# Antibody loops around an asparagine of a STAS domain

An asparagine near the end of a helix sits in the middle of this site, with a short loop just beyond it and a strand alongside. The target was a STAS domain-containing protein from Bacillaceae, and the binder an antibody Fv. Every structure and outcome here was computed, and none was measured.

Target: MGKLYDITLQDEKDTVYVKVSGFIKEEDAKVYLSEFQTMVNTINPSSYKLIVDAREQEPVEKKVMGDIIAVLNLYLRAKFKKLVIVNPNSEILKKQVENCVKEVNFKGTFVGSLEEAYNL

Starting design: VH: EVQLLESGGGLVQPGGSLRLSCAASGFSASLASSAWVRQAPGKGLEWVSRIIQFVKLTHYADSVKGRFTISRDNSKNTLYLQMNSLRAEDTAVYYCAGNPIYPPDEFIGGRLLYFAHWGQGTLVTVSS VL: DIQMTQSPSSLSASVGDRVTITCRASQSIEDDLAWYQQKPGKAPKLLIYKASILQTGVPSRFSGSGSGTEFSLTISGLQPDDFATYYCQQLFSKHWTFGQGTKVEIK

Folding the sequences together gives this model.
Amino acid sequence: MGKLYDITLQDEKDTVYVKVSGFIKEEDAKVYLSEFQTMVNTINPSSYKLIVDAREQEPVEKKVMGDIIAVLNLYLRAKFKKLVIVNPNSEILKKQVENCVKEVNFKGTFVGSLEEAYNL
Amino acid sequence: EVQLLESGGGLVQPGGSLRLSCAASGFSASLASSAWVRQAPGKGLEWVSRIIQFVKLTHYADSVKGRFTISRDNSKNTLYLQMNSLRAEDTAVYYCAGNPIYPPDEFIGGRLLYFAHWGQGTLVTVSS
Amino acid sequence: DIQMTQSPSSLSASVGDRVTITCRASQSIEDDLAWYQQKPGKAPKLLIYKASILQTGVPSRFSGSGSGTEFSLTISGLQPDDFATYYCQQLFSKHWTFGQGTKVEIK
């Protein structure tokens, strides 16, 4: 199976770029949470925009929804300069994320394209 | 507990090269070393270089950019500094520094930036 | 680069004294500041991070304060073991810089 997520520091754009692809399982979400937290600890996040590109991400099982909530809370607590999510192409995942956003009272910006994300 | 041990220092002529190594050992040795800091005799601390391992990005002080290269071999838990075109002003004790993976404390962004662990230093002398 | 200026460059004090070392940044670094202690012939030791948080194992007589451009390290009840040089370091920018150091000598 292809790579499920990739975290890239685009230093010249002061941007942390995360791409999520495919079907994220509970185990994958927990590893991602740990790796993202470690990465944030190696930079000053207030100097970076976070872009989470979810366009190629597929729907998750119900048991993974708690992990999505944990990830959204981590994004907020890290205090990035800007927090932008590129909407999933999957309508099912988009609804799953909307439910998690409401539960968390998530304050990130959602956009329809990567170009929009970089322009914010 | 993490231990950092530098090696590779010595006497070298101007224009010469040296490679410094920093071996990390102990329970939480992964990511234990991420930066080089030097101290010229009788002078203060000067940051030299760092590597951000997860994204394989390197940063250098202007005084060494283009001459020094930082790298890391994670399978050996070893940090390297390749020093080329050495000058007399590069004479210093070279420390490696970093932070182990940090399990116990409250989340604080940038926590691994603070140098909680230092090696004992290796002396580089650049002289004719 | 962000310049870090410490004062004083050196000081002499007696055991039991309260001493304060200051560090000024050339621009705001928020609270992204660390303090290190270095004894002769030894590697630096982290005392305080995030301007005011005491590293584990560091005696409570050390404290840090400040934000923005002005920071201080205070030693309350100076001990013989505190004879050392102290450095501040900013971690706000990509090019980290240290202050020039403050030497604390025991009278």

Heavy- and light-chain residues carry H: and L:, and target residues have no prefix. Numbering is sequential along each chain, rather than by an antibody scheme. At the start, CDR-H3 lay against Asn41, Thr42 and Ile43, CDR-H2 covered Thr38 and the strand around Leu9, and the light chain reached Asn44, Asp11 and Asp14.

## CDR-H3 and the Asn41 helix

Round 1 made H:Phe107Ser, removing a ring that grazed Gln37 and Asn41. The change was predicted to be harmless but no gain, so the starting design remained the current lead. Serine made no steady contact and the pose shifted, trading hydrogen bonds at Asp11 and Asn41 for others at Gln37 and Arg77, which may have balanced out.

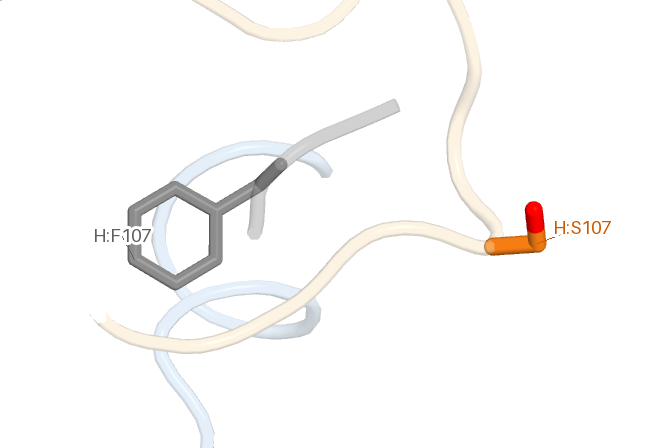
H:Phe107Ser with the old binder laid onto the new pose, old side chain gray and new orange; target residues, blue in close-ups, are too distant to appear. Dashes in these pictures mark polar contacts in a single prediction; only those that persist from model to model count as bonds in the text.

Round 2 combined H:Phe54Leu + H:Gly110Tyr. The phenylalanine had rested on Thr38, while the glycine brushed Val40 and Asn41. The variant was expected to be a weaker binder and was dropped. No reliable pose emerged; perhaps tyrosine crowded a turn suited to glycine.

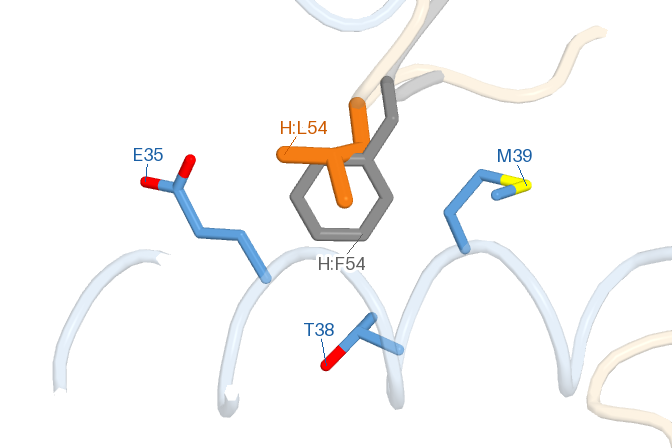
H:Phe54Leu near Glu35, Thr38 and Met39.

Round 3 brought H:Gly109Pro + H:Leu112Phe. The glycine had only skimmed Val40 and Asn41, and the leucine lay against Asn41, bonded to it backbone to backbone. Predicted to be highly advantageous, the pair entered the current lead. Proline nestled against Val40, Pro45 and Ala78, while phenylalanine kept the backbone bond and added Thr42. A stiffer loop and fuller nonpolar packing probably helped, though neither change was tested alone.

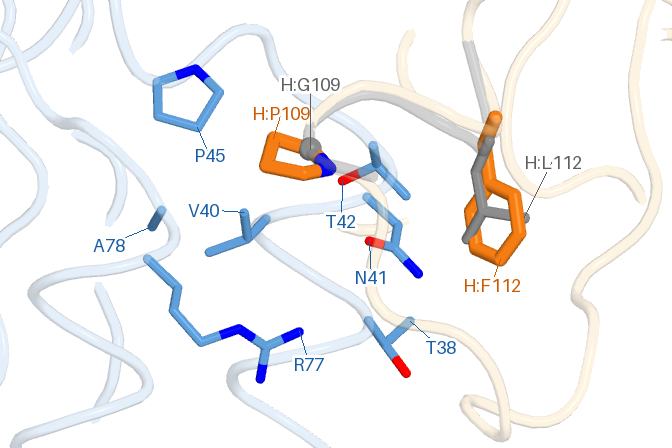
H:Gly109Pro + H:Leu112Phe among Val40, Asn41, Thr42, Pro45 and Ala78.

In round 4 came H:Gly110Ile + H:Arg111Asp + H:Phe112Thr + L:Asp32Gln. The heavy-chain residues had bonded to the backbone of Val40, Asn41 and Ile43, and the aspartate to Asn44. This set was predicted to be very damaging and was discarded. The binder found no dependable placement, possibly because branched side chains distorted the backbone pairing.

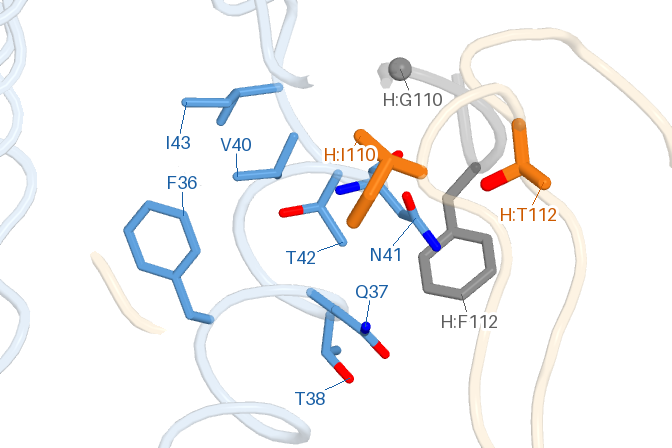
H:Gly110Ile and H:Phe112Thr, laid onto the earlier pose, near Val40, Asn41, Thr42 and Ile43.

Round 5 tried H:Pro109Leu + H:Arg111His + H:Leu113Phe + L:Leu91Gln. The old residues had engaged, respectively, the Val40 patch, the Asn41 backbone, Thr42 with Ile43, and Asn44. A much weaker binder was expected, and the current lead stood. Without a trustworthy pose, the loss could not be traced to any one change.

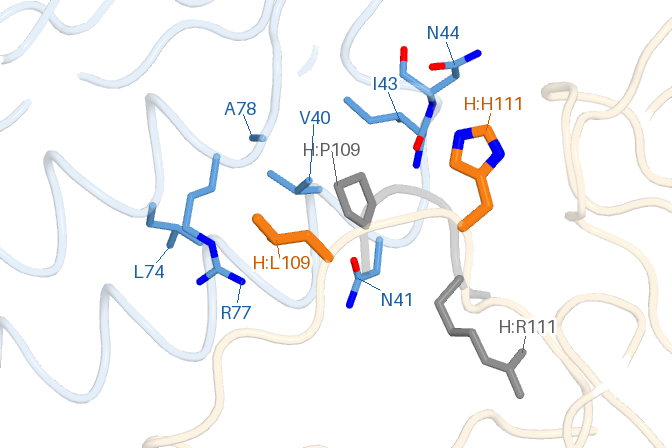
H:Pro109Leu and H:Arg111His near Val40, Asn41, Asn44 and Ala78.

Round 6 paired H:Asp105Met + H:Arg111Tyr. The aspartate had no steady partner, and the arginine held Asn41 through its backbone alone. The changes were predicted to be helpful and were kept. Tyrosine preserved that bond and also packed against Asn41, plausibly covering its flat amide, while the light chain gained hydrogen bonds to Ser46. Methionine made no lasting contact.

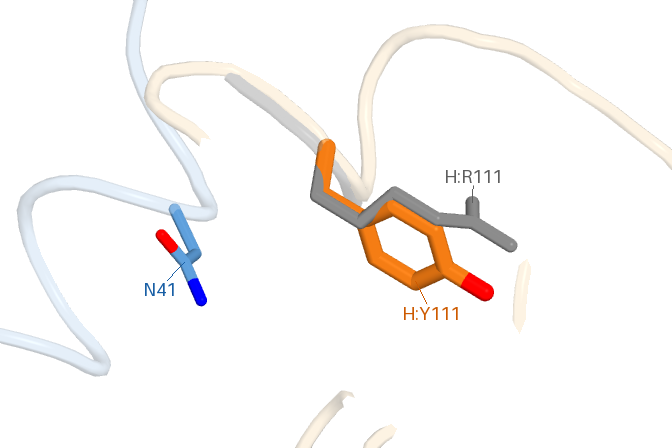
H:Arg111Tyr beside Asn41.

## The helix and its flanks

Round 7 introduced H:Leu57Phe + H:Glu106Asp + H:Tyr111Asn + L:Asp32Trp. Leucine had covered Leu9 and Asp11, glutamate had grazed Gln37 and Asn41, tyrosine had lain on Asn41, and aspartate had bonded to Asn44 and Ser46. The combination was predicted to be harmful and was set aside. Tryptophan touched Asn44 without those hydrogen bonds, position 111 lost its packing, and H:His59 released Asp11. These losses apparently outweighed new contacts at Asn41 and Thr42.

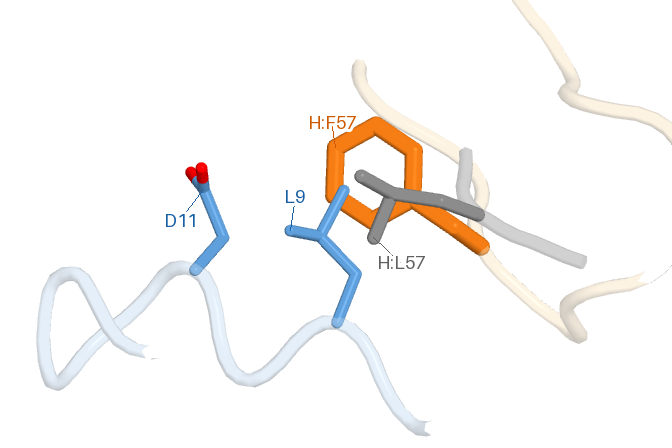
H:Leu57Phe by Leu9 and Asp11, with the old binder laid onto the new pose.

Round 8 enlarged neighbouring side chains with H:Phe112Trp + H:Leu113Phe, where the originals spanned Asn41 to Asn44. This was expected to give a far weaker binder and went no further. Tryptophan reached Thr38, but position 113 left Asn44 and H:Tyr111 stopped packing on Asn41. Crowding was possible, although the contacts hardly explained so large a drop.

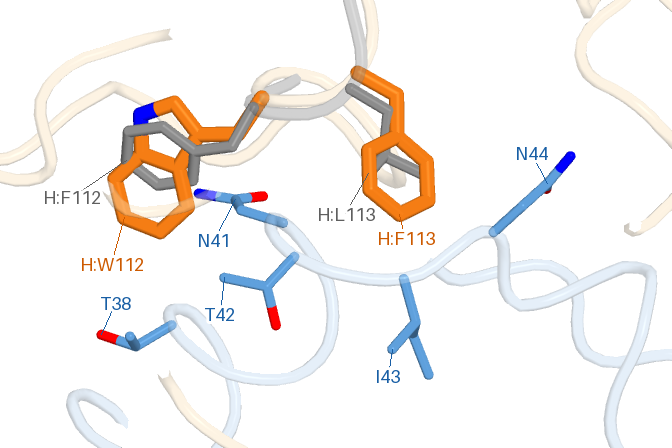
H:Phe112Trp + H:Leu113Phe along Thr38, Asn41, Thr42, Ile43 and Asn44.

Round 9 tested H:Tyr111Arg + L:Glu30Asp, replacing the ring on Asn41 and a glutamate that just reached Lys79. The pair was predicted to be damaging and was not kept. Arginine retained only the backbone bond, the shorter aspartate had no steady partner, and L:Phe92 lost Ser46. This mirrored round 6, suggesting that tyrosine suited position 111.

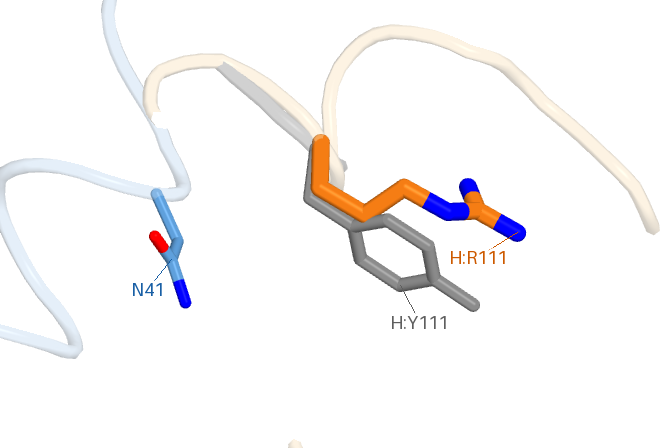
H:Tyr111Arg next to Asn41.

Round 10 made H:Ser33Val + H:Val55Ser + H:Leu57Val + L:Phe92Tyr. The serine had been free of steady contacts, the CDR-H2 residues lay on the Leu9 strand, and the phenylalanine bonded through its backbone to Asn44, Ser46 and Ser47. The variant was expected to be a stronger binder and became the current lead. H:Val33 now packed on Thr42, perhaps against its methyl group, and the smaller CDR-H2 side chains still reached the strand. L:Tyr92 lost Ser46, and no change could be credited alone.

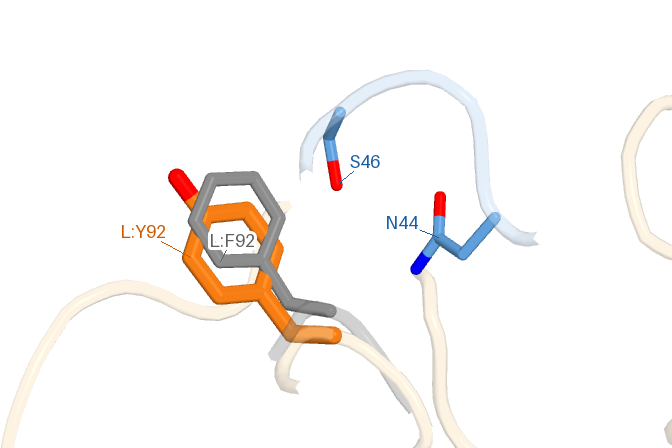
L:Phe92Tyr near Asn44 and Ser46.

In round 11, H:Ile52Glu + H:Leu113Ile replaced side chains that both leaned on Thr42. Predicted to be severely harmful, they were rejected. Neither replacement packed on Thr42, and the glutamate sat close to Asp11, which lost its bond to H:His59. Repulsion between the carboxylates was a likely contributor.

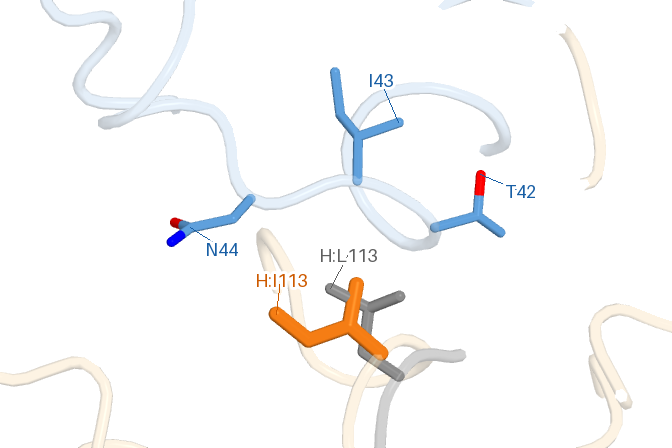
H:Leu113Ile by Thr42, Ile43 and Asn44.

## The aspartates Asp11 and Asp14

Round 12 combined H:Ala32Tyr + H:Val33Gln + H:Tyr111His + L:Lys94Arg. Alanine had brushed Thr42, valine had packed on it, tyrosine had covered Asn41, and lysine had formed salt bridges with Asp11 and Asp14. The set was predicted to be strongly damaging and was dropped. Arginine kept the salt bridges, so the cost may have lain elsewhere: glutamine bonded to the Thr42 backbone, but packing on Thr42 and Asn41 thinned.

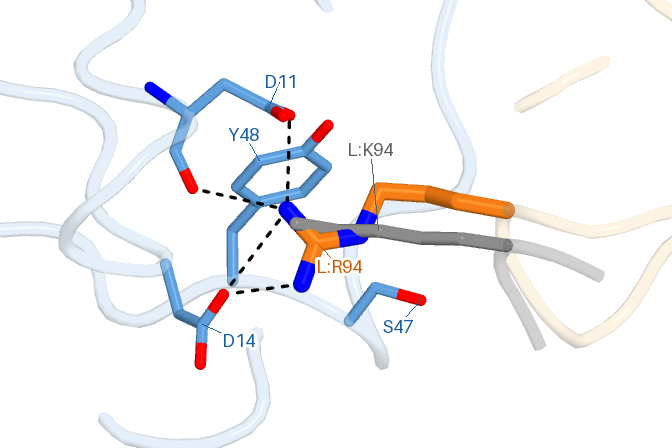
L:Lys94Arg among Asp11, Asp14, Ser47 and Tyr48.

Round 13 tried H:Phe112His + L:Lys94Asn, altering the ring on Asn41 and Thr42 and the lysine between the aspartates. A far weaker binder was expected, leaving the current lead unchanged. Histidine kept the ring's contacts. Asparagine bonded to Asn44, Ser47 and Tyr48, but neutral hydrogen bonds seemingly could not replace the salt bridges.

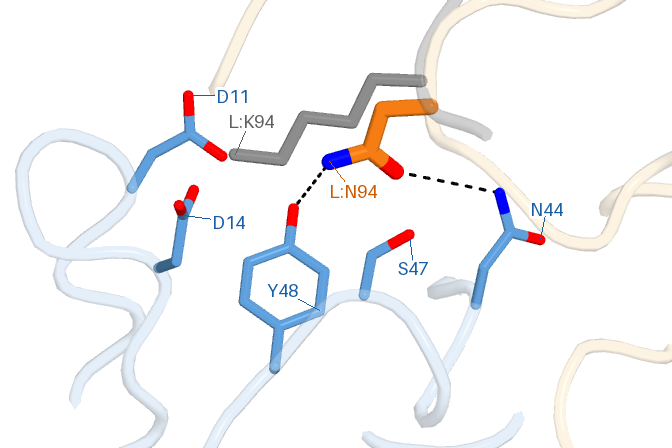
L:Lys94Asn near Asp11, Asp14, Asn44, Ser47 and Tyr48.

Round 14 made L:Lys94Val alone, changing the residue that paired with both aspartates and rested on Tyr48. It was predicted to be very harmful and was discarded. Valine merely brushed Ser47 and Tyr48, pointing to the need for a long, positive side chain here.

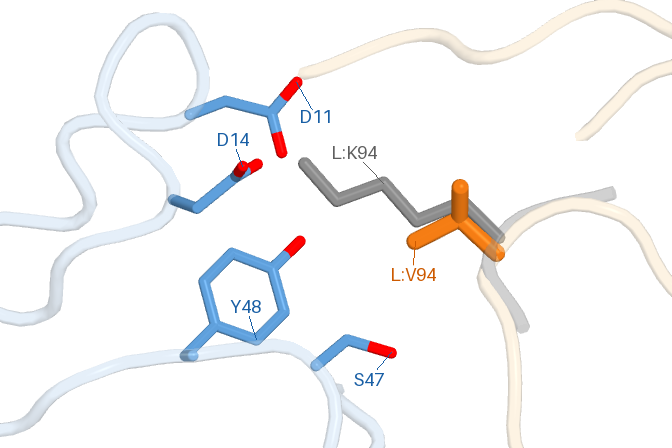
L:Lys94Val with Asp11, Asp14, Ser47 and Tyr48.

## Around Thr42 and Val40

Round 15 made H:Ala32Glu, at an alanine that scarcely reached Thr42. The change was predicted to be advantageous and joined the current lead. Glutamate packed on Thr38 and H:Phe54 gained Ile7, while H:Tyr111 lost its packing and some Asn44 contacts lapsed. Longer reach may have helped, but the contacts gave no clear explanation.

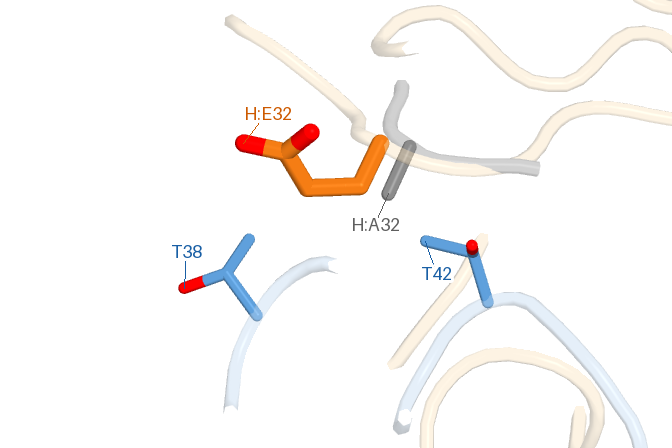
H:Ala32Glu near Thr38 and Thr42.

Round 16 brought H:Ile52Gln + H:Pro109Trp + H:Tyr111His + L:Tyr92His. The old residues had touched Thr42, the Val40 patch, Asn41 and Asn44, respectively. The variant was expected to be a much weaker binder and was not adopted. No credible pose formed; tryptophan may have overfilled the space that proline occupied.

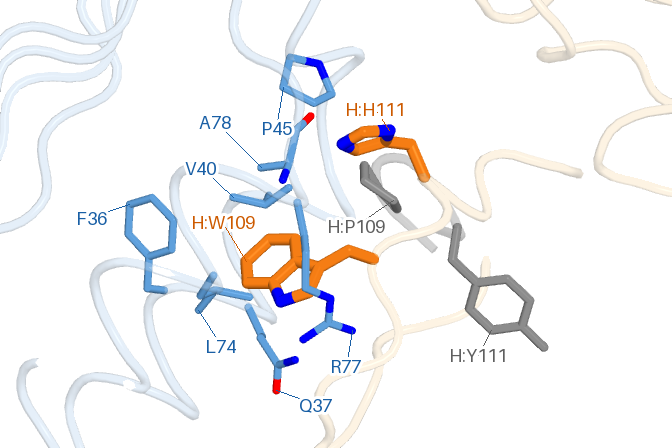
H:Pro109Trp and H:Tyr111His, laid onto the earlier pose, near Val40, Pro45, Leu74 and Ala78.

## What the target wants

The best design came from round 15 and carried the changes from rounds 3, 6, 10 and 15. It was confidently modelled and predicted to be a far stronger binder than the start.

Final design: VH: EVQLLESGGGLVQPGGSLRLSCAASGFSASLEVSAWVRQAPGKGLEWVSRIIQFSKVTHYADSVKGRFTISRDNSKNTLYLQMNSLRAEDTAVYYCAGNPIYPPMEFIPGYFLYFAHWGQGTLVTVSS VL: DIQMTQSPSSLSASVGDRVTITCRASQSIEDDLAWYQQKPGKAPKLLIYKASILQTGVPSRFSGSGSGTEFSLTISGLQPDDFATYYCQQLYSKHWTFGQGTKVEIK

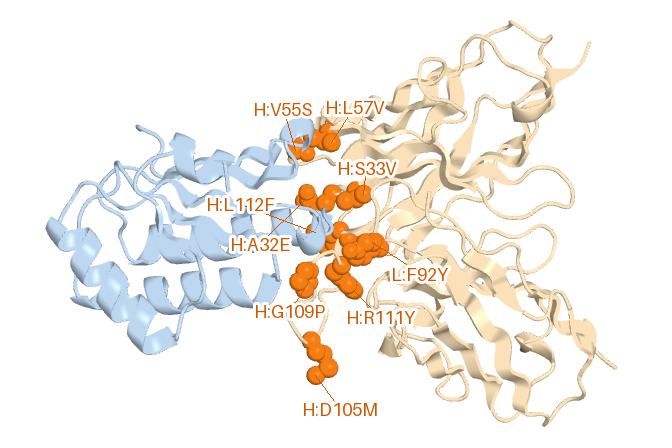
The final complex, target pale blue and binder pale orange, with side chains that differ from the start as orange spheres.

The predictions favored a CDR-H3 whose backbone at H:Gly110, H:Tyr111 and H:Phe112 paired with Val40, Asn41 and Ile43, with H:Pro109 and H:Phe107 covering the nonpolar patch around Val40 and Ala78. Thr42 was best served by hydrophobic neighbours: H:Val33, H:Ile52, H:Phe112 and H:Leu113. On the flanks, the favored design had H:Glu32 against Thr38, L:Asp32 bonded to Asn44, H:His59 bonded to Asp11, and positive L:Lys94 bridging Asp11 and Asp14.

The clearest thing to avoid was a neutral residue at L:94. The predictions also disfavored an acid at H:52 near Asp11, replacing H:Pro109 or H:Gly110 with bulkier residues, and enlarging H:Phe112 and H:Leu113, although those lessons came only from combined changes.